An arginine, set in a strand between a valine and two cysteines, stands out at this site on a RidA family protein.

Target sequence: MTIDRYGLVNEPGRPCMSLALATDCWMTVCATAPERVPDVADQTRQVLDILDYYLEESGVSMDDGLLTAMVWLKDITDYAAMNDVWNDWIGERSAPVRCCLQANMARPEMLVEIKLIAAR

Starting 68-residue minibinder: MEKLTKETLRAAFAKAADKDEDKTVWFEKETPSGETYYFEINKTAKNPLGREIMIAELEAMIDAIDKQ

The two are predicted to dock like this:
């Protein structure tokens, strides 16, 4: 089994990690917003742009390749604003099975984190 | 609002598979320390592999929350 890795982070003061990885059959990617503005819609757009980049790098068809999504929100009252951005991003594509939950975030300015698993 | 357990999770996905329709369900789960987590789960019959992966992920999360 071959594992491709993308978005390597290896800088002082940051966790050593890959933002995405892919096997022959599936990939996973997880991101938060690099610009932590206090606006969940803005942060969600930034996250989804990052996810798109790695879905494309992994050769995943956005139309029918998405399998699951996990969405963490700092505050569940942000659900509607996040969901508007998400639904626009999904468009007419086949949506993944999604779970959205409220959770304590690693940093107070993080409003949203999204992980995808997709078929390739 | 229903409590999230492995049993209620699997029952909800089995029901969605029988009806071949998307449904959204809200669950709650309380940690041992008394915090309550809320889960909105979209259930779809049209993605059986995504369904199995989500069940596995959520069952692992249920176990992790119970160990807190």

All complexes here are modelled, so structures and binding outcomes alike are predictions, not measurements. Each round mutates the best binder so far, the incumbent. Mutated residues are the binder's, and the residues they contact are the target's.

## Round 1

Q: Phenylalanine 39 to methionine and glutamate 40 to arginine alter the second strand, and glutamate 57 to aspartate the second helix. Phe39 packs against Cys99 and Leu101, Glu40 hydrogen-bonds to Tyr79 and salt-bridges Arg98, and Glu57 touches Met70 and salt-bridges Lys115. Is predicted binding tighter or looser?

A: Far looser, with no reliable pose. Repulsion between the new arginine and Arg98 may contribute.

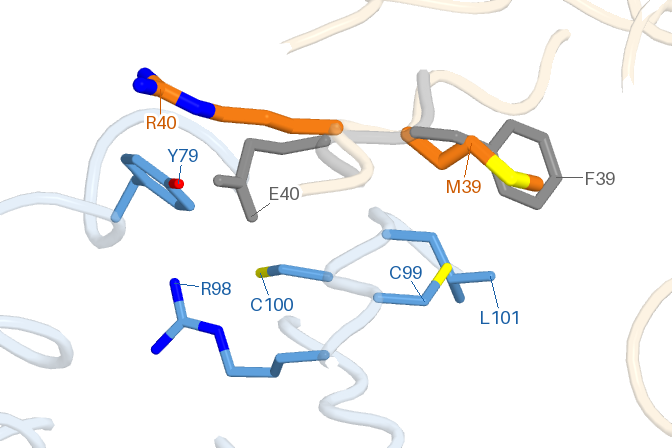
Glutamate 40 to arginine and phenylalanine 39 to methionine near Tyr79, Arg98 and Leu101, with old side chains gray, new ones orange and target residues blue. Each close-up shows one of several predicted models, with close polar atoms joined by dashes; the text follows the consensus of the predictions, so the two can differ.

## Round 2

Q: Glutamate 2 to lysine and aspartate 20 to glycine alter loops outside the interface. Threonine 44 to valine replaces a loop contact with Val97, and methionine 61 to isoleucine a helix contact with Met70. Do they reduce predicted affinity?

A: No, they raise it, and all four carry forward. Val44 and Ile61 only graze those partners, while the binder's Lys43 gains Ala95 and its Phe13 loses Val97. The contacts do not explain the gain.

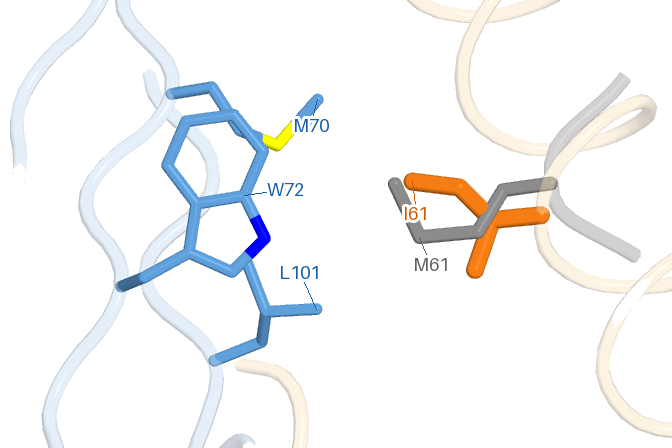
Methionine 61 to isoleucine near Met70, Trp72 and Leu101.

## Round 3

Q: Tyr38 touches Ile76 and pairs backbones with Gln102, Asn42 pairs backbones with Arg98, and Lys67 has no lasting contact. What do tyrosine 38 to lysine, asparagine 42 to aspartate and lysine 67 to alanine do to modelled binding?

A: Nothing notable, so the incumbent stays. These contacts survive, probably because strand pairing depends little on side chains.

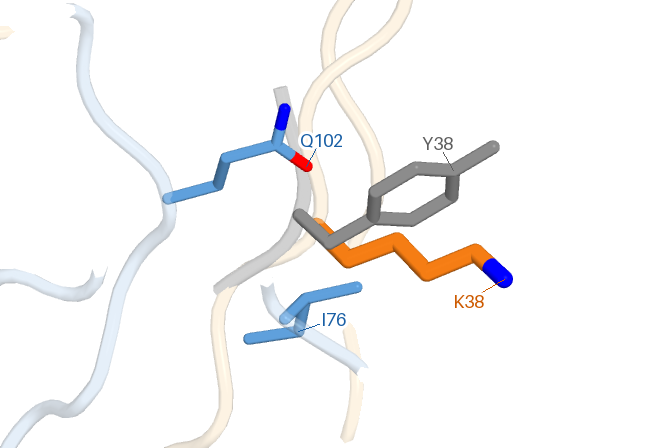
Tyrosine 38 to lysine near Ile76 and Gln102.

## Round 4

Q: Glu35 brushes Asn104, while Met54, in the second helix, nestles among Thr68, Met70, Val97, Arg98 and Cys99. Would glutamate 35 to alanine and methionine 54 to isoleucine help or hurt the predicted interaction?

A: Hurt. Ala35 loses touch, and although Ile54 keeps methionine's partners, the binder's Ile53 loses Leu67. A branched side chain may fit this pocket less comfortably.

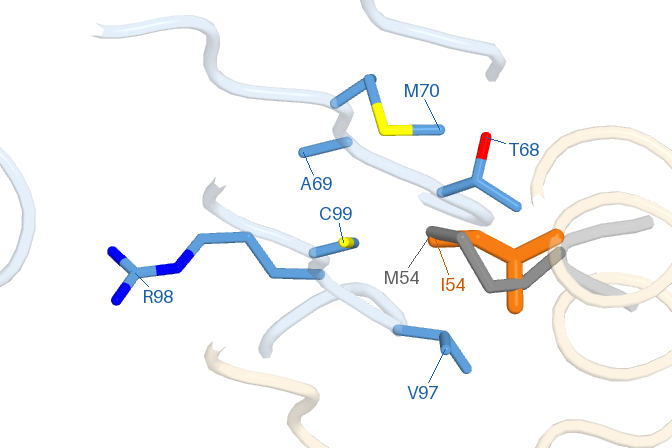
Methionine 54 to isoleucine near Thr68, Met70 and Cys99.

## Round 5

Q: Glu40 and Glu57 hold the salt bridges, and helical Gly50 skims Leu67, Thr68 and Val97. Is predicted binding preserved, improved or reduced by glutamate 40 to glutamine, glycine 50 to arginine and glutamate 57 to isoleucine?

A: Greatly reduced, with no dependable pose. Both charges go, and arginine may crowd the space glycine leaves.

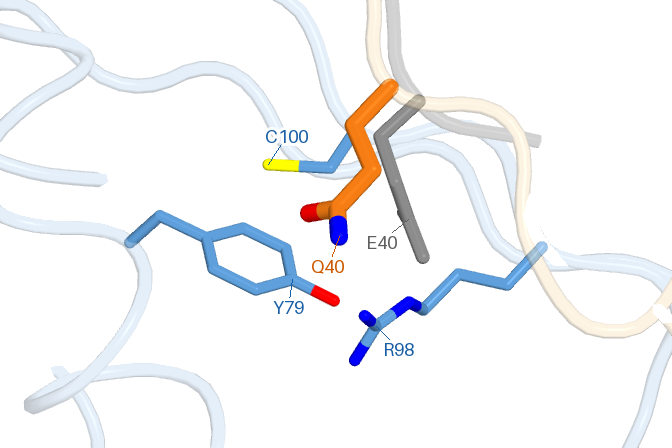
Glutamate 40 to glutamine near Tyr79 and Arg98, overlaid on the incumbent's pose.

## Round 6

Q: Glu40 and Asn42 engage Arg98, and Met54 fills the pocket beside Met70. With glutamate 40 to methionine, asparagine 42 to glutamine and methionine 54 to phenylalanine, is modelled binding tighter or looser?

A: Much looser, and the binder's placement is uncertain. Methionine cannot form a salt bridge, and a rigid ring may overfill the pocket.

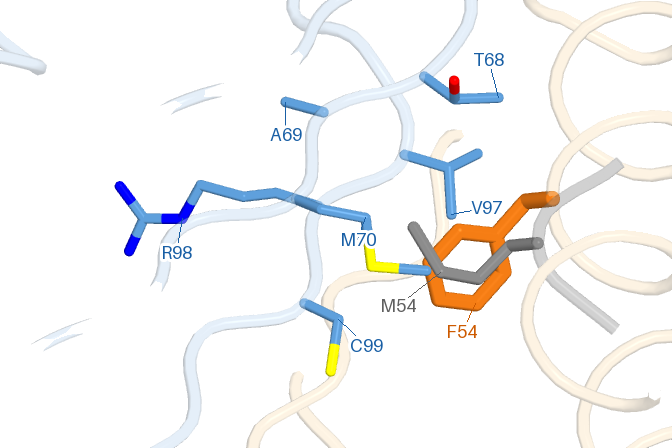
Methionine 54 to phenylalanine near Thr68, Met70 and Val97.

## Round 7

Q: Trp26, on the first strand, covers Ile76 and Tyr79, Glu40 holds Tyr79 and Arg98, and Lys43 touches Ala95. Do tryptophan 26 to phenylalanine, glutamate 40 to glutamine and lysine 43 to alanine reduce predicted affinity?

A: Yes. Phe26 reaches only Tyr79, and Ala43 touches nothing. Gln40 loses the Tyr79 hydrogen bond and holds Arg98 by a hydrogen bond instead of a salt bridge, presumably a weaker grip.

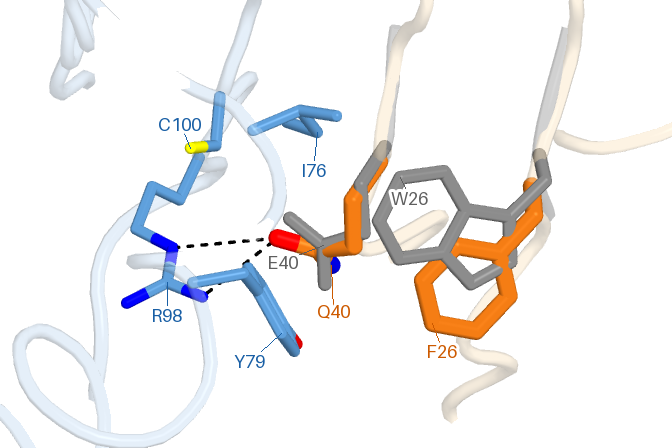
Glutamate 40 to glutamine and tryptophan 26 to phenylalanine near Ile76, Tyr79 and Arg98.

## Round 8

Q: Tyr37, on the second strand, grazes Gln102 and Asn104, and Glu57 pairs with Lys115. What do tyrosine 37 to histidine and glutamate 57 to arginine do to predicted binding?

A: They weaken it sharply, leaving no trustworthy pose. A positive charge facing Lys115 is the likelier cause.

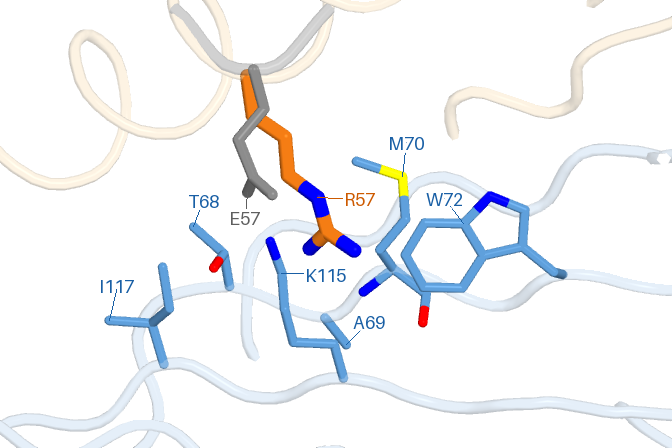
Glutamate 57 to arginine near Met70 and Lys115, overlaid on the incumbent's pose.

## Round 9

Q: Glu40 pairs with Arg98, Lys43 meets Ala95, and Ile61 brushes Met70. Would glutamate 40 to lysine, lysine 43 to leucine and isoleucine 61 to methionine help or hurt in the model?

A: Hurt badly, and no convincing complex forms. Charge reversal beside Arg98 is the main suspect.

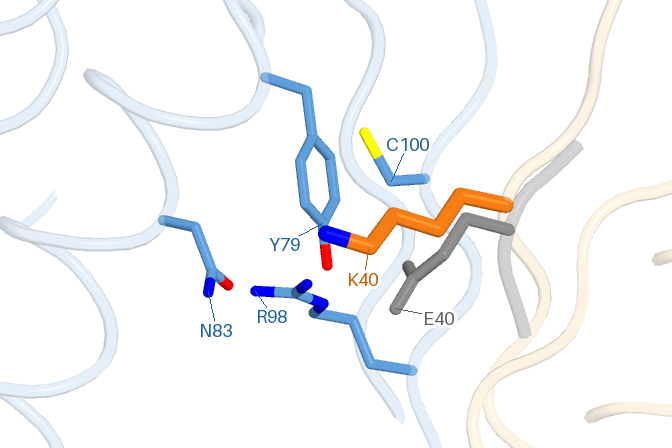
Glutamate 40 to lysine near Tyr79 and Arg98, overlaid on the incumbent's pose.

## Round 10

Q: Trp26 spans Ile76 and Tyr79, and Lys43 reaches Ala95. Is computed binding preserved, improved or reduced by tryptophan 26 to phenylalanine and lysine 43 to alanine alone?

A: Reduced, even with Glu40 intact. Neither new residue holds a contact, and the binder's Tyr38 loses its pairing with Gln102. The smaller ring probably covers the target's helix less well.

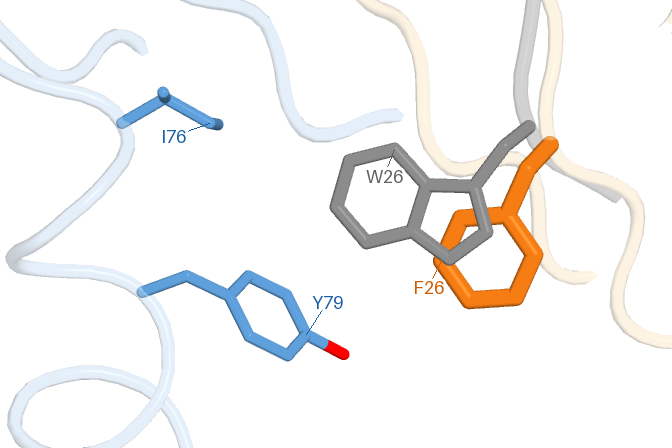
Tryptophan 26 to phenylalanine near Ile76 and Tyr79.

## Round 11

Q: Phe39 lies against Cys99 and Leu101, Gly50 skims Val97, and Glu40 and Glu57 form salt bridges. Do phenylalanine 39 to asparagine, glutamate 40 to tryptophan, glycine 50 to phenylalanine and glutamate 57 to serine give tighter or looser predicted binding?

A: Far looser, without a credible pose. Lost charges, lost nonpolar packing and added bulk could all contribute.

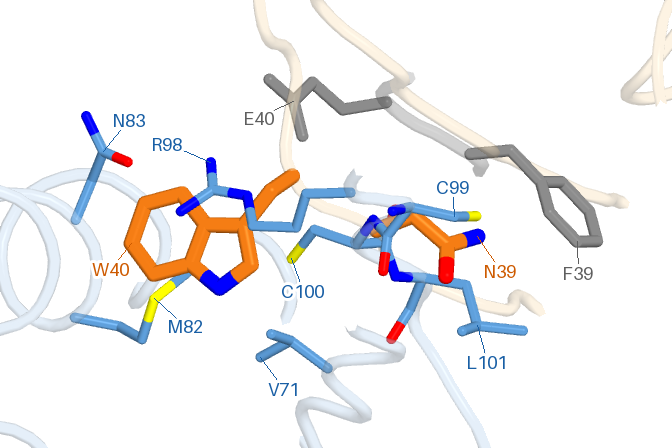
Glutamate 40 to tryptophan and phenylalanine 39 to asparagine near Arg98 and Leu101, overlaid on the incumbent's pose.

## Round 12

Q: Phe39 contacts Cys99 and Leu101, Glu40 bonds to Tyr79, Arg98 and the Cys100 backbone, and Val44 grazes Val97. Do phenylalanine 39 to leucine, glutamate 40 to lysine and valine 44 to alanine reduce modelled affinity?

A: Yes, severely. Ala44 settles against Val97, but Leu39 loses Leu101, and Lys40 merely rests on Tyr79. Losing all of glutamate's polar bonds probably matters most.

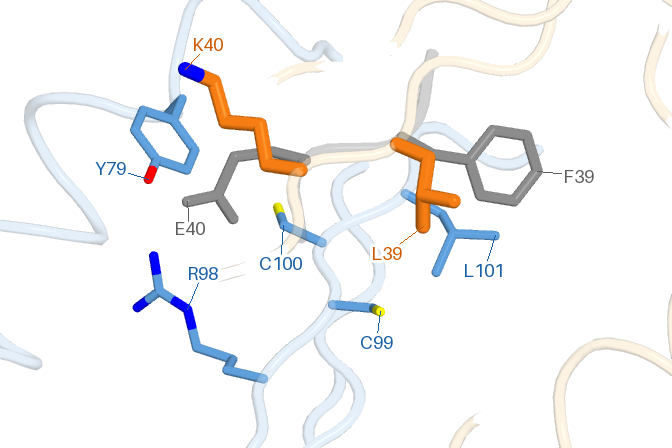
Glutamate 40 to lysine and phenylalanine 39 to leucine near Tyr79, Arg98 and Leu101.

## Round 13

Q: Asn42 pairs backbones with Arg98. In the second helix, Leu58 touches Met70 and Cys99, while Asp66 has no partner. What do asparagine 42 to aspartate, leucine 58 to valine and aspartate 66 to asparagine do to predicted binding?

A: They strengthen it, making a new incumbent. Asp42 keeps the pairing, and Val58 touches its partners more lightly. An acid near Arg98 could help, but round 3 includes it without a gain, so the cause is unclear.

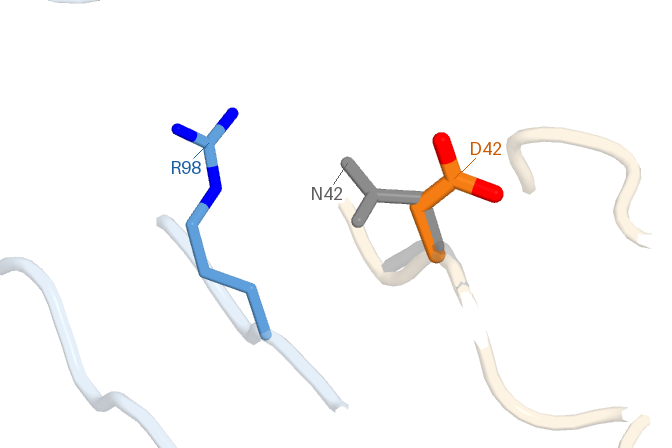
Asparagine 42 to aspartate near Arg98.

## Round 14

Q: Trp26 covers Ile76 and Tyr79, Phe39 now rests on Leu101, and Glu40 holds Arg98. Would tryptophan 26 to glycine, phenylalanine 39 to valine and glutamate 40 to tyrosine help or hurt predicted binding?

A: Hurt greatly, with no reliable placement. Removing two large rings and a charge plausibly undermines the sheet's hold.

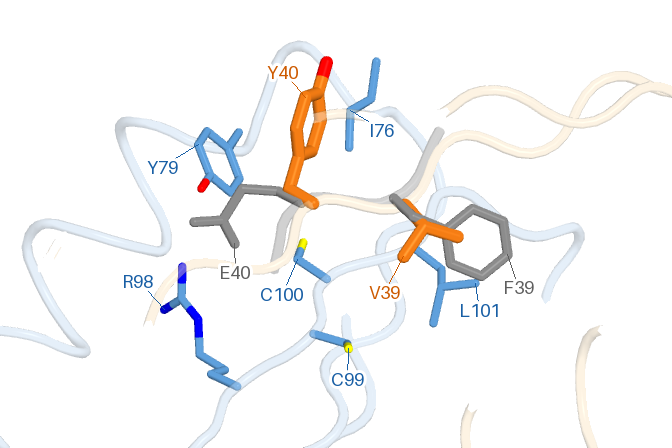
Glutamate 40 to tyrosine and phenylalanine 39 to valine near Tyr79, Arg98 and Leu101.

## Round 15

Q: Lys23, on the first strand, and helical Ile65 lack contacts, while helical Arg51 brushes Val97. Is modelled binding preserved, improved or reduced by lysine 23 to alanine, arginine 51 to methionine and isoleucine 65 to leucine?

A: Improved, and all three are kept. Met51 and the binder's Phe13 and Val44 close on Val97, and its Asp42 gains a salt bridge to Arg98, though its Lys43 loses Ala95. Nonpolar surroundings may suit Val97 better.

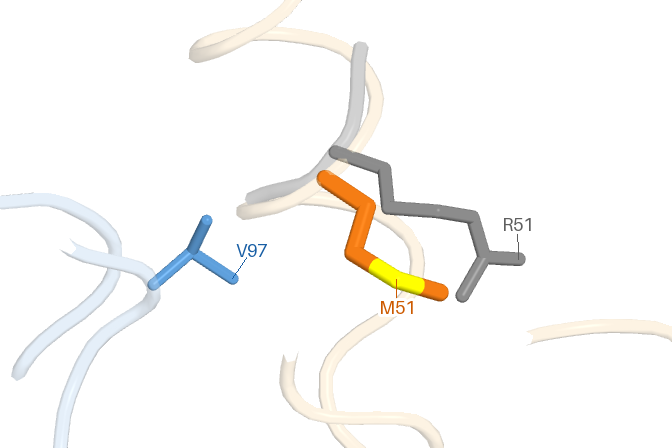
Arginine 51 to methionine near Val97.

## Round 16

Q: Met54 fills its pocket, and Ile61 now leans on Leu101. Do methionine 54 to asparagine and isoleucine 61 to alanine make predicted binding tighter or looser?

A: Much looser, with no dependable pose. Both shorten nonpolar side chains, and asparagine probably suits the largely nonpolar pocket poorly.

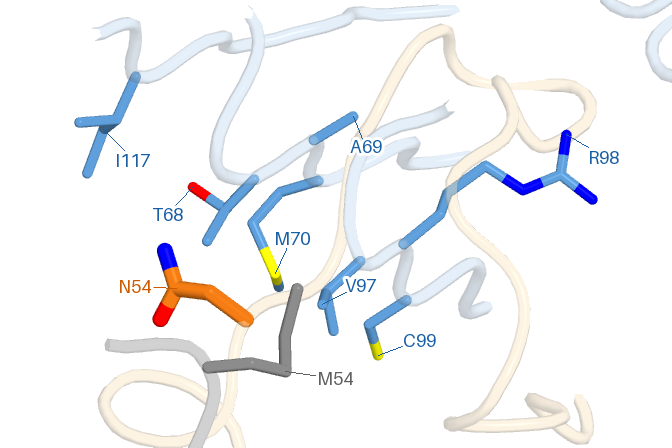
Methionine 54 to asparagine near Met70, Val97 and Cys99, overlaid on the incumbent's pose.

## Round 17

Q: Ile41 packs against Cys99, Ile53 against Thr68, and Glu57 against Met70 while pairing with Lys115. Do isoleucine 41 to valine, isoleucine 53 to valine and glutamate 57 to leucine reduce computed affinity?

A: Yes, steeply. All three keep their packing partners, but the Lys115 salt bridge disappears, and the binder's Met51 leaves Val97. The missing charge is the likeliest explanation.

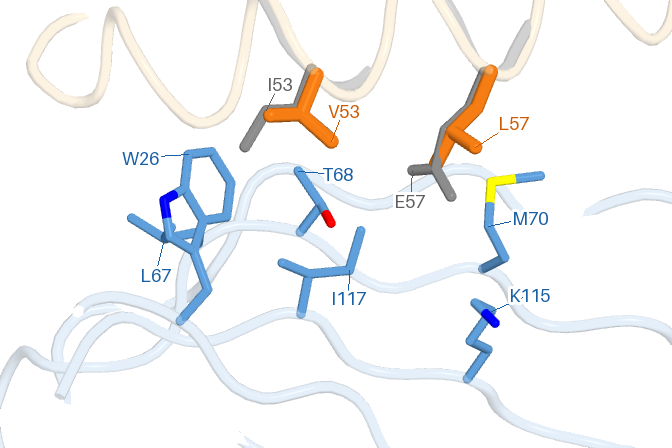
Glutamate 57 to leucine and isoleucine 53 to valine near Thr68, Met70 and Lys115.

## Round 18

Q: Ile41 and Val58 touch Cys99, and Gly50 skims Leu67, Thr68 and Val97. What do isoleucine 41 to glutamate, glycine 50 to isoleucine and valine 58 to methionine do to predicted binding?

A: They weaken it drastically, and the pose becomes uncertain. A buried charge and crowding at position 50 are both plausible causes.

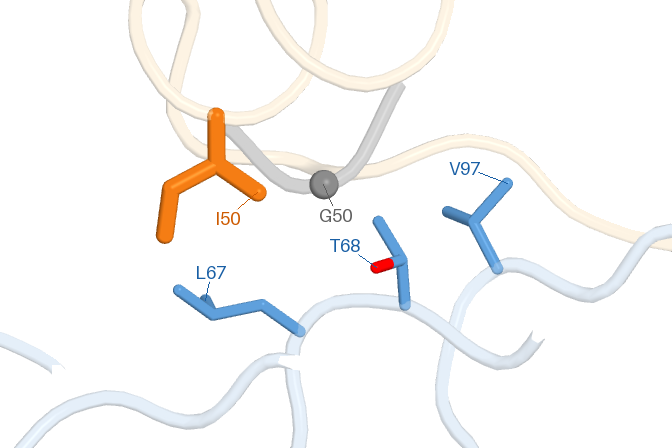
Glycine 50 to isoleucine near Leu67, Thr68 and Val97, overlaid on the incumbent's pose.

## Round 19

Q: Neither Asp18, in the first helix, nor Lys43, on the second strand, now holds a contact. Would aspartate 18 to asparagine and lysine 43 to isoleucine help or hurt the modelled interaction?

A: Help, and both are kept. Neither touches the target, and the binder's Met51 loses Val97, so contacts leave the gain unexplained.

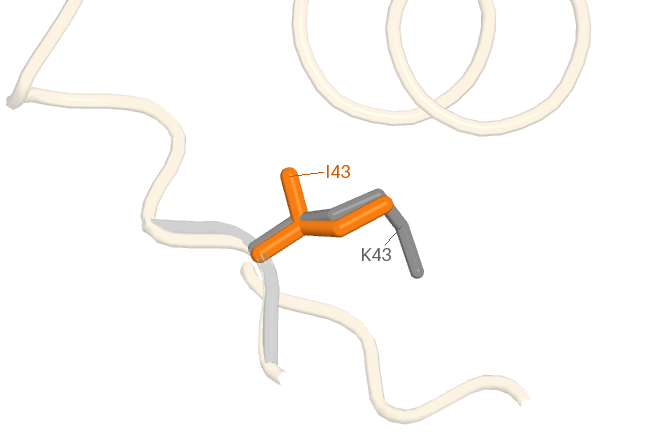
Lysine 43 to isoleucine, with no target residue close enough to draw.

## What the target wants

The best design combines rounds 2, 13, 15 and 19. It has a confidently modelled interface and is predicted to bind far better than the start.

Final binder: MKKLTKETLRAAFAKAANKGEDATVWFEKETPSGETYYFEIDIVAKNPLGMEIMIAEVEAIIDALNKQ

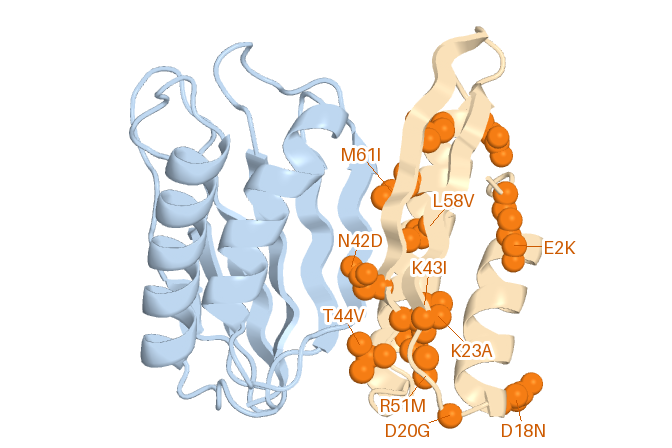
The final complex, target pale blue and binder pale orange, with side chains that differ from the start as orange spheres.

Because mutations come in groups, single-position preferences are inferences. The predictions favor a binder strand whose residues 38, 40 and 42 pair backbones with the target's Gln102, Cys100 and Arg98. They favor glutamate at 40, facing Tyr79 and Arg98, and at 57, facing Lys115. Every variant replacing either fares worse. Aspartate at 42 can add another salt bridge to Arg98.

Around these charges, the models favor nonpolar packing: the binder's Trp26 over Ile76 and Tyr79, its Phe39 and Ile61 on Leu101, its Ile41 on Cys99, and its flexible Met54 in the pocket between Met70 and Val97. They argue against positive or neutral residues at 40 and 57, bulk in place of Gly50, a smaller side chain at 26, and polar, branched or aromatic replacements at 54.